Client: My target is a DUF2750 domain-containing protein from Acidobacteriota: MRVVNRTAVTIIGAQPYIDWMKQTDANFAKGGVAVVVPRTKACGSAFLLPEFDLEEDLQEWVEENAAWLFDFQLSAWTEDESAWPATRDLKTFKEWFRVDIHSVVVDVGDDDIEGEEL

My starting minibinder is: SRYRRMYRLTVDVRVLQDEGAESSGPQTLELHVTVRDSDGNVTEFDLELTREVELPLSDETLEEIGLDVAEIVEAETGIVPDVIFPRPVEN

Here is the predicted structure of the unmutated complex.
Amino acid sequence: MRVVNRTAVTIIGAQPYIDWMKQTDANFAKGGVAVVVPRTKACGSAFLLPEFDLEEDLQEWVEENAAWLFDFQLSAWTEDESAWPATRDLKTFKEWFRVDIHSVVVDVGDDDIEGEEL
Amino acid sequence: SRYRRMYRLTVDVRVLQDEGAESSGPQTLELHVTVRDSDGNVTEFDLELTREVELPLSDETLEEIGLDVAEIVEAETGIVPDVIFPRPVEN
């Protein structure tokens, strides 16, 4: 068990993201019920960032990278970019997602973290 | 690959009632289930469940039915649905 030199940022889909998923599903009627399953990727994603000396630098990183964080989560639902919102700026990102920052990350695994390129 | 795109689950809920049946209590539900992946692949099947419900089905009850079906889908197929669209259909 070890504390790692990372900061975790989680993004969780808010109602606009959920509404968009509904709107892009051909079988969903307007105003119907959609259930986002909490234990799955539909809720959002976690990103491991390097540690920053200042909280302001971390916030700036998130703001500077909001567009690709947005794109990452949209691509989890569909790779059809014609279905994506045309505006994917910082303002829209903050409306579509709740962003949480976790300054302590503990790896409870016994072995080294393995990665896979996307 | 550990990375995959989302699975969508649609559950069309039809309440099977005999004439004169009560609007609450045990109801037989005929469910048409559609599992769709991000590539457009579709798997469909039908289920029948008996469940204590009130009619007409509330959004809360539809959500509960959807979650129950998602567990059945996982058990039968190994697929964990990411988003569920339960919806009532007319008899």
């Amino acid at each position: 068990m070890r504390v790692v030199n990372r900061t975790a940022v989680t993004i969780i889909g808010a109602q606009p993201y959920i509404d968009w998923m509904k709107q892009t599903d051909a079988n969903f009627a307007k105003g119907g019920v959609a259930v986002v399953v909490p234990r799955t990727k539909a809720c959002g994603s976690a990103f491991l960032l390097p540690e920053f000396d200042l909280e302001e630098d971390l916030q700036e990183w998130v703001e500077e990278n909001a567009a690709w964080l947005f794109d990452f989560q949209l691509s989890a639902w569909t790779e059809d970019e014609s279905a994506w919102p045309a505006t994917r700026d910082l303002k829209t990102f903050k409306e579509w997602f709740r962003v949480d920052i976790h300054s302590v990350v503990v790896d409870v695994g016994d072995d080294d973290i393995e990665g896979e390129e996307l | 690959s550990r990375y995959r795109r989302m699975y969508r689950l649609t559950v069309d809920v039809r309440v099977l009632q005999d004439e004169g049946a009560e609007s609450s209590g045990p109801q037989t539900l005929e469910l048409h289930v559609t599992v769709r992946d991000s590539d457009g692949n579709v798997t469909e099947f039908d289920l029948e469940l008996t469940r204590e419900v009130e009619l007409p089905l509330s959004d809360e009850t539809l959500e509960e039915i959807g979650l129950d079906v998602a567990e059945i889908v996982e058990a039968e197929t190994g697929i964990v649905p990411d988003v569920i669209f339960p919806r009532p259909v007319e008899n």

Where do they meet?

Consultant: The binder's fourth strand and first helix lie along a target loop containing V33, V35 and V37. Nearby, binder side chains reach the target's helical residues D25, F28 and W77. All structures and outcomes here are computed rather than measured, so real binding may differ.

Client: In what direction, if any, does V83→I move binding?

Consultant: Predicted binding stays put. In the fourth strand, isoleucine keeps valine's contact with target W77 and also reaches target V36, without evident benefit. The start remains the running best.

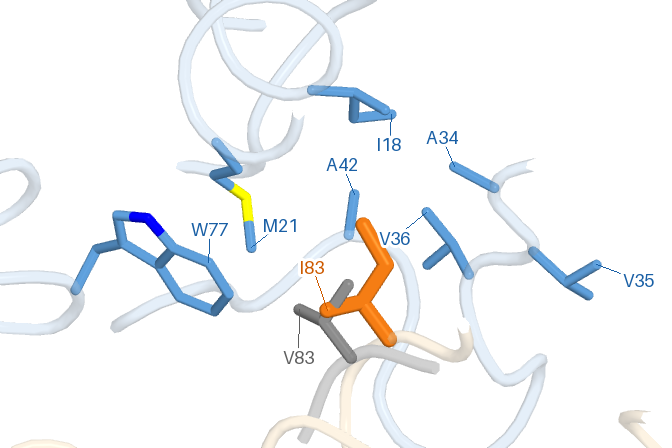
V83→I near target V36 and W77, with the old side chain gray, the new one orange and target residues blue. In every panel, a dashed line is a polar contact in that particular model; the text goes by what most predictions agree on, which may be fewer bonds.

Client: Does R8→I leave binding unchanged?

Consultant: No, predicted binding goes down. This first-strand arginine rests against target W77 and hydrogen-bonds to its backbone. Isoleucine keeps only the packing, which suggests the bond matters.

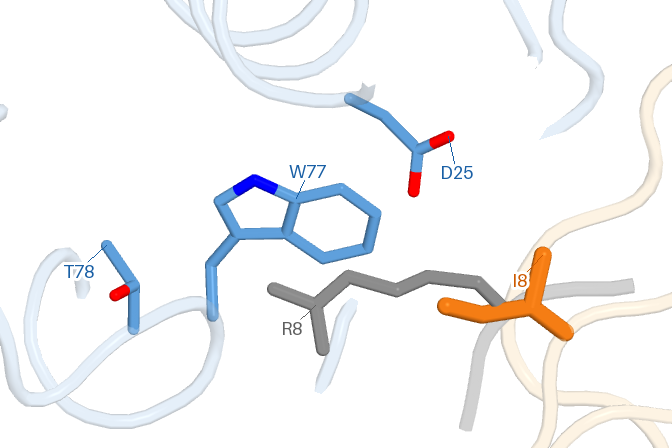
R8→I beside target D25 and W77.

Client: Is the target bound less tightly after F85→V?

Consultant: Yes, less tightly, as modelled. The fourth-strand ring lies against target D25, F28 and A34, and valine is probably too small to replace it. The variant has no reliable placement from which to read new contacts.

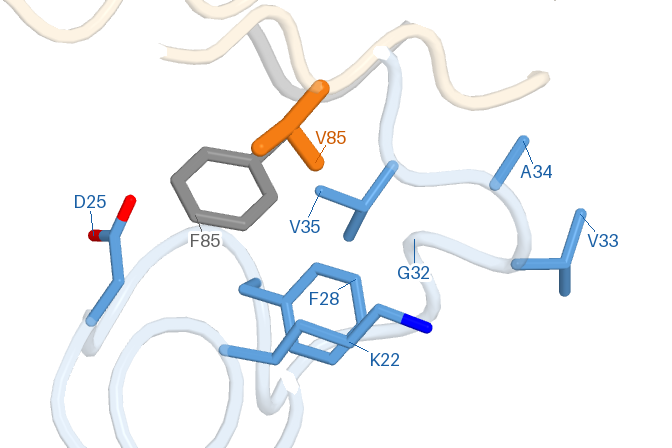
F85→V among target D25, F28 and A34.

Client: Which way does D59→P/F85→H move binding?

Consultant: Downward, in the prediction. D59, in the first helix, originally touches target V33. Proline may disturb that helix, and histidine offers a smaller, more polar ring at 85. The new arrangement is uncertain, and neither mutation can be blamed alone.

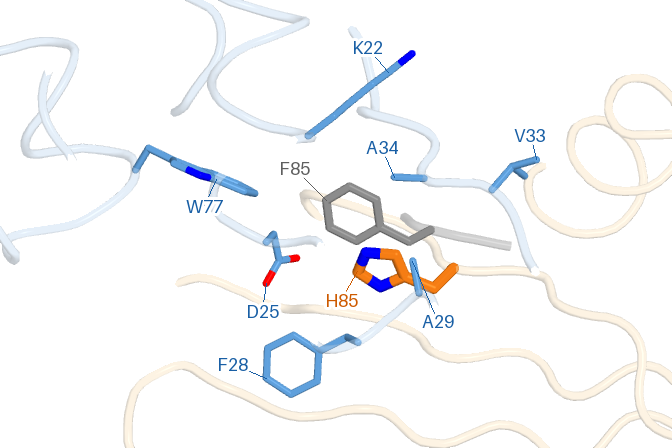
F85→H near target D25, F28 and A34.

Client: Is binding the same with R8→M/E63→K?

Consultant: No, it is predicted to fall sharply. Methionine cannot make arginine's side-chain bond to target W77, while lysine reverses a first-helix charge beside target V33 and V35. Either could hurt, but there is no trustworthy pose to judge from.

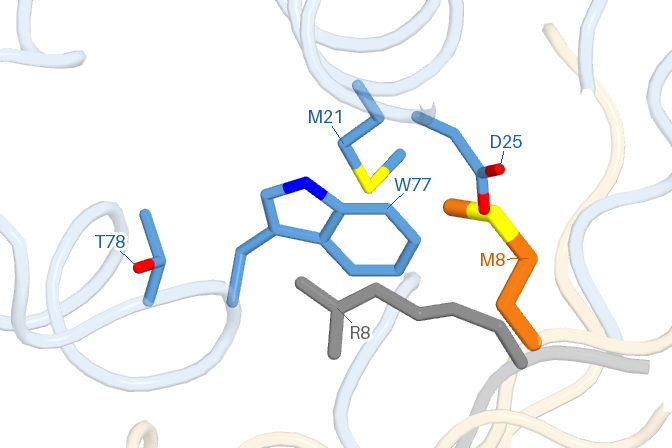
R8→M laid onto the earlier design's pose, near target D25 and W77.

Client: Does F85→Y loosen the hold on the target?

Consultant: No, the predicted hold is tighter. Tyrosine keeps the ring's contacts, adds target A29 and hydrogen-bonds to the backbone of target K22. Binder T10, R36 and R87 also gain contacts with target F28. A ring with a polar tip seems to suit this partly polar patch, and this design becomes the running best.

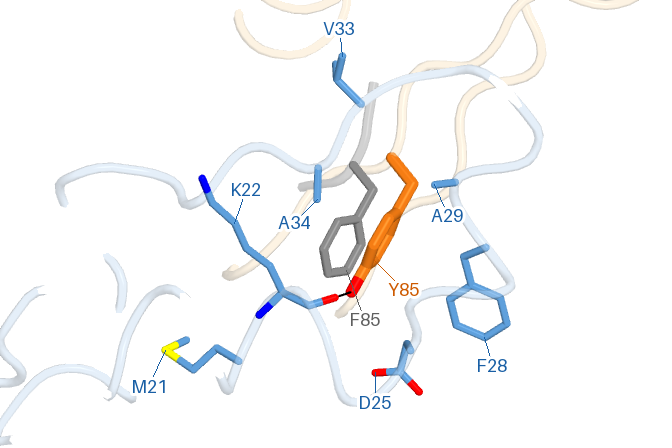
F85→Y among target K22, D25, F28 and A29.

Client: Where does R8→E/D82→T take binding?

Consultant: Far downward, by prediction, and the binder shifts. In the running best, R8 forms a salt bridge with target D25; glutamate puts a like charge there instead. In the binder's loop, T82 keeps aspartate's backbone bond to target V37 but loses target T40. Repulsion plausibly contributes, though the two effects are not separated.

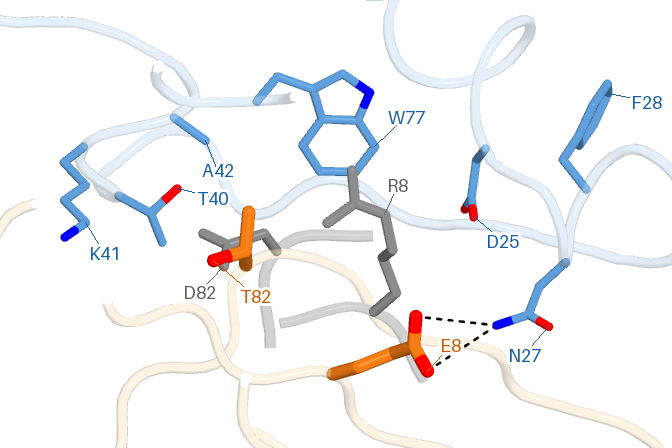
R8→E/D82→T with target D25, N27, T40 and W77.

Client: Does Y3→M/R87→E leave binding as it is?

Consultant: No, computed binding drops. At loop position 3, methionine still touches target L118 but lacks tyrosine's hydrogen bond to target E116. In the fourth strand, glutamate gives up arginine's bond to the target F28 backbone. Either loss could be responsible.

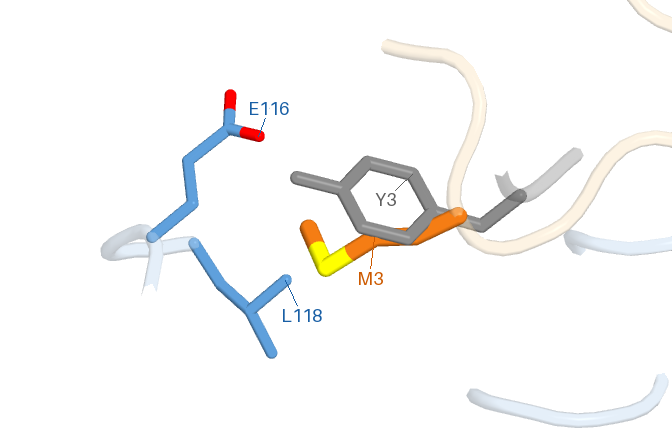
Y3→M beside target E116 and L118.

Client: Is the target held less tightly after I84→V?

Consultant: No, more tightly, in the model. This fourth-strand residue keeps its backbone bond to target V35 but stops touching target V37, which binder L67 now meets. Binder R8 also reaches target F28. The smaller side chain may let its neighbours settle closer. V84 joins Y85 in the running best.

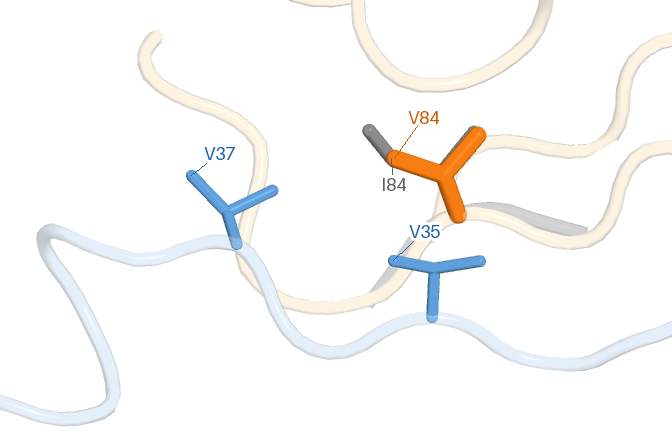
I84→V beside target V35 and V37.

Client: In what direction does T10→R/V83→I move binding?

Consultant: Upward, as predicted. In the first strand, arginine keeps threonine's contact with target F28 and adds a bond to its backbone, despite the target's positive K30 nearby. I83 still touches target M21 and W77, while binder M6 and S38 gain backbone bonds to target A76 and E79, respectively. V83→I alone is neutral in the starting design, which points tentatively to R10. Both mutations are carried forward.

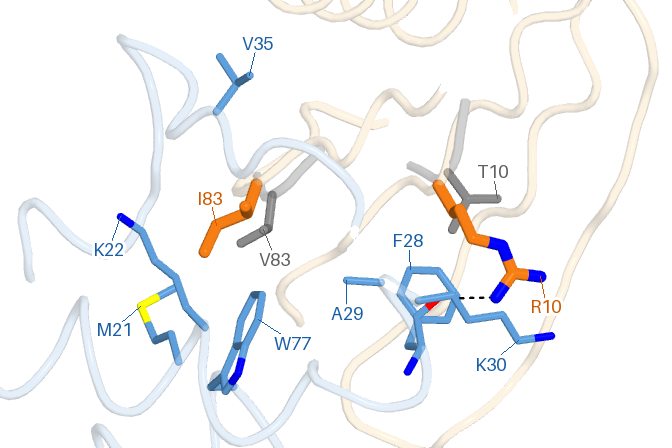
T10→R/V83→I with target M21, F28, K30 and W77.

Client: Does L9→F leave binding unchanged?

Consultant: Yes, essentially unchanged in the prediction. Either side chain at this first-strand position only grazes target F28, so the ring apparently has little to work with. L9 stays.

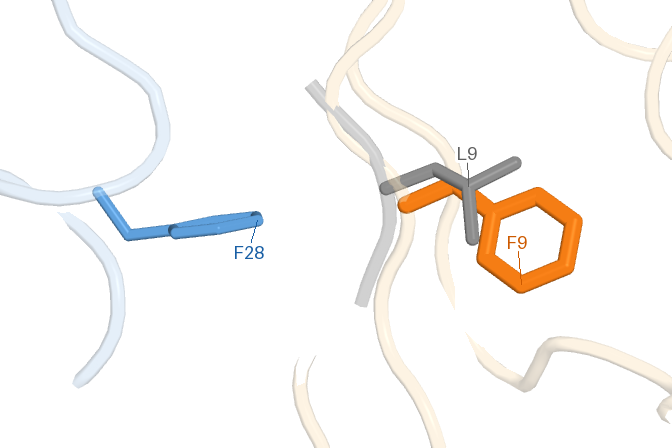
L9→F near target F28.

Client: Does R5→Q weaken binding?

Consultant: No, it is expected to be about equally tight. This loop residue hardly meets target A76 before or after, so its charge seems unimportant. The running best keeps R5.

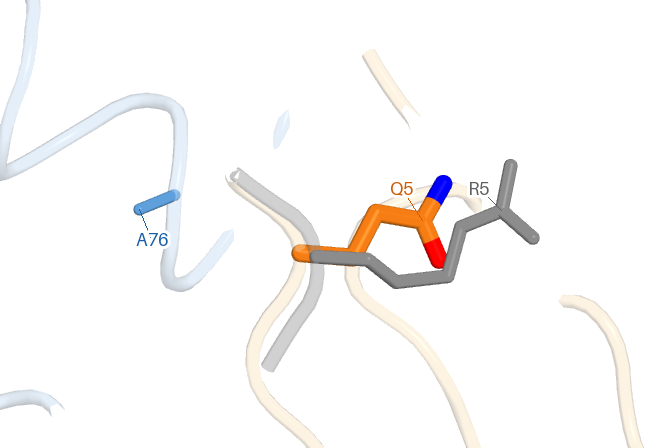
R5→Q near target A76.

Client: Which way, if any, does P81→I shift binding?

Consultant: Neither way, as computed. Proline and isoleucine both just brush target V37 from a binder loop. Binder D59, L62 and P86 lose contact with target V33, at no apparent cost. The mutation is not kept.

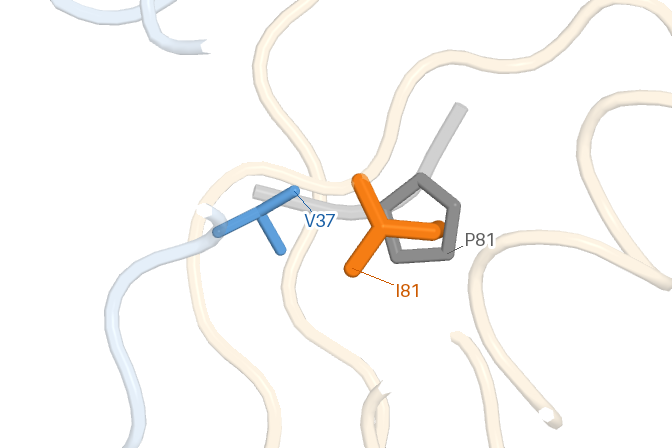
P81→I near target V37.

Client: Is binding unaffected by R10→T/T43→S?

Consultant: No, modelled binding goes down. T10 still lies against target F28 but lacks arginine's bond to its backbone, although binder R87 regains one there. Third-strand position 43 has no lasting target contact either way, so losing R10 is the likelier cause, though it is not isolated.

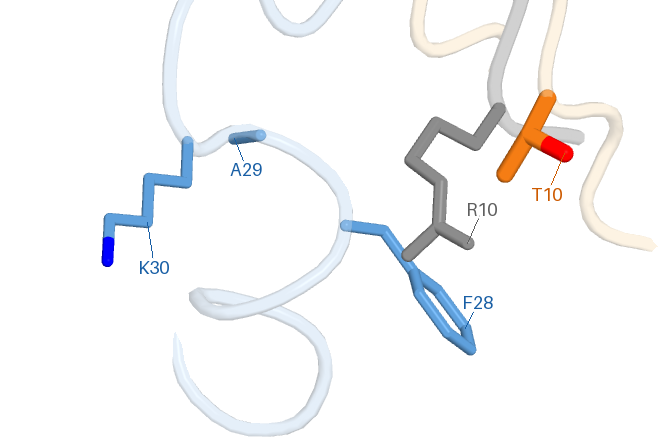
R10→T beside target F28, A29 and K30.

Client: Is the target bound less tightly after T34→W?

Consultant: Yes, far less tightly, according to the prediction. This second-strand threonine touches target F28, whereas tryptophan finds no stable contact. Binder R10 and M6 also lose their bonds to the target backbone, so the bulky ring may disrupt the surrounding fit.

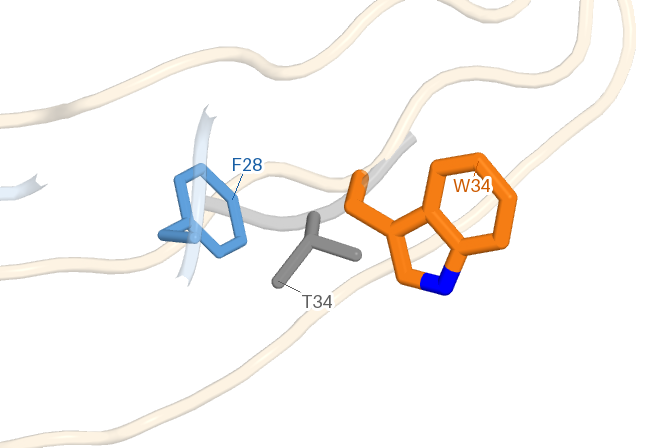
T34→W near target F28.

Client: In what direction does Y85→F move binding?

Consultant: Downward, as modelled. In the running best, the tyrosine hydrogen-bonds to target D25. Phenylalanine keeps the ring packing but loses that bond, and binder M6 loses its bond to target A76. This supports a role for the hydroxyl, so Y85 stays.

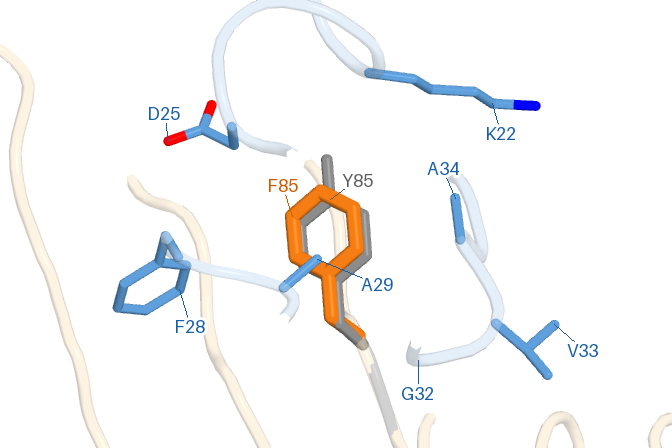
Y85→F among target D25, F28, A29 and A34.

Client: Which design is best overall?

Consultant: The one carrying T10→R/V83→I/I84→V/F85→Y, predicted to bind far better than the start: SRYRRMYRLRVDVRVLQDEGAESSGPQTLELHVTVRDSDGNVTEFDLELTREVELPLSDETLEEIGLDVAEIVEAETGIVPDIVYPRPVEN

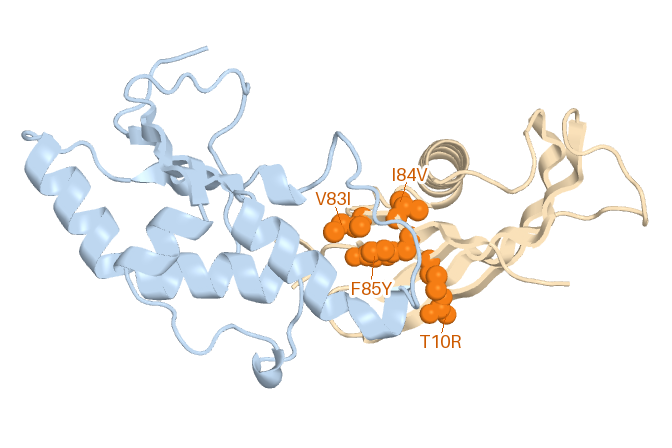
The whole final complex, target pale blue and binder pale orange, with side chains that differ from the start as orange spheres.

Client: What does this target want from a binder?

Consultant: The predictions favor backbone pairing with the target's V33 to V37 loop, through binder positions 82, 84 and 86. Along that stretch they prefer valine to isoleucine at 84, and accept either at 83, against target W77. At 85 they favor tyrosine, with its ring against target F28 and its hydroxyl able to hydrogen-bond.

They also favor arginine at binder position 8, linking target D25 and W77, and probably at 10, reaching the target F28 backbone. Binder positions 5, 9 and 81 appear indifferent to the mutations tried.

They argue against valine or phenylalanine at 85, replacing R8, and putting bulky tryptophan in place of the small T34 beside target F28.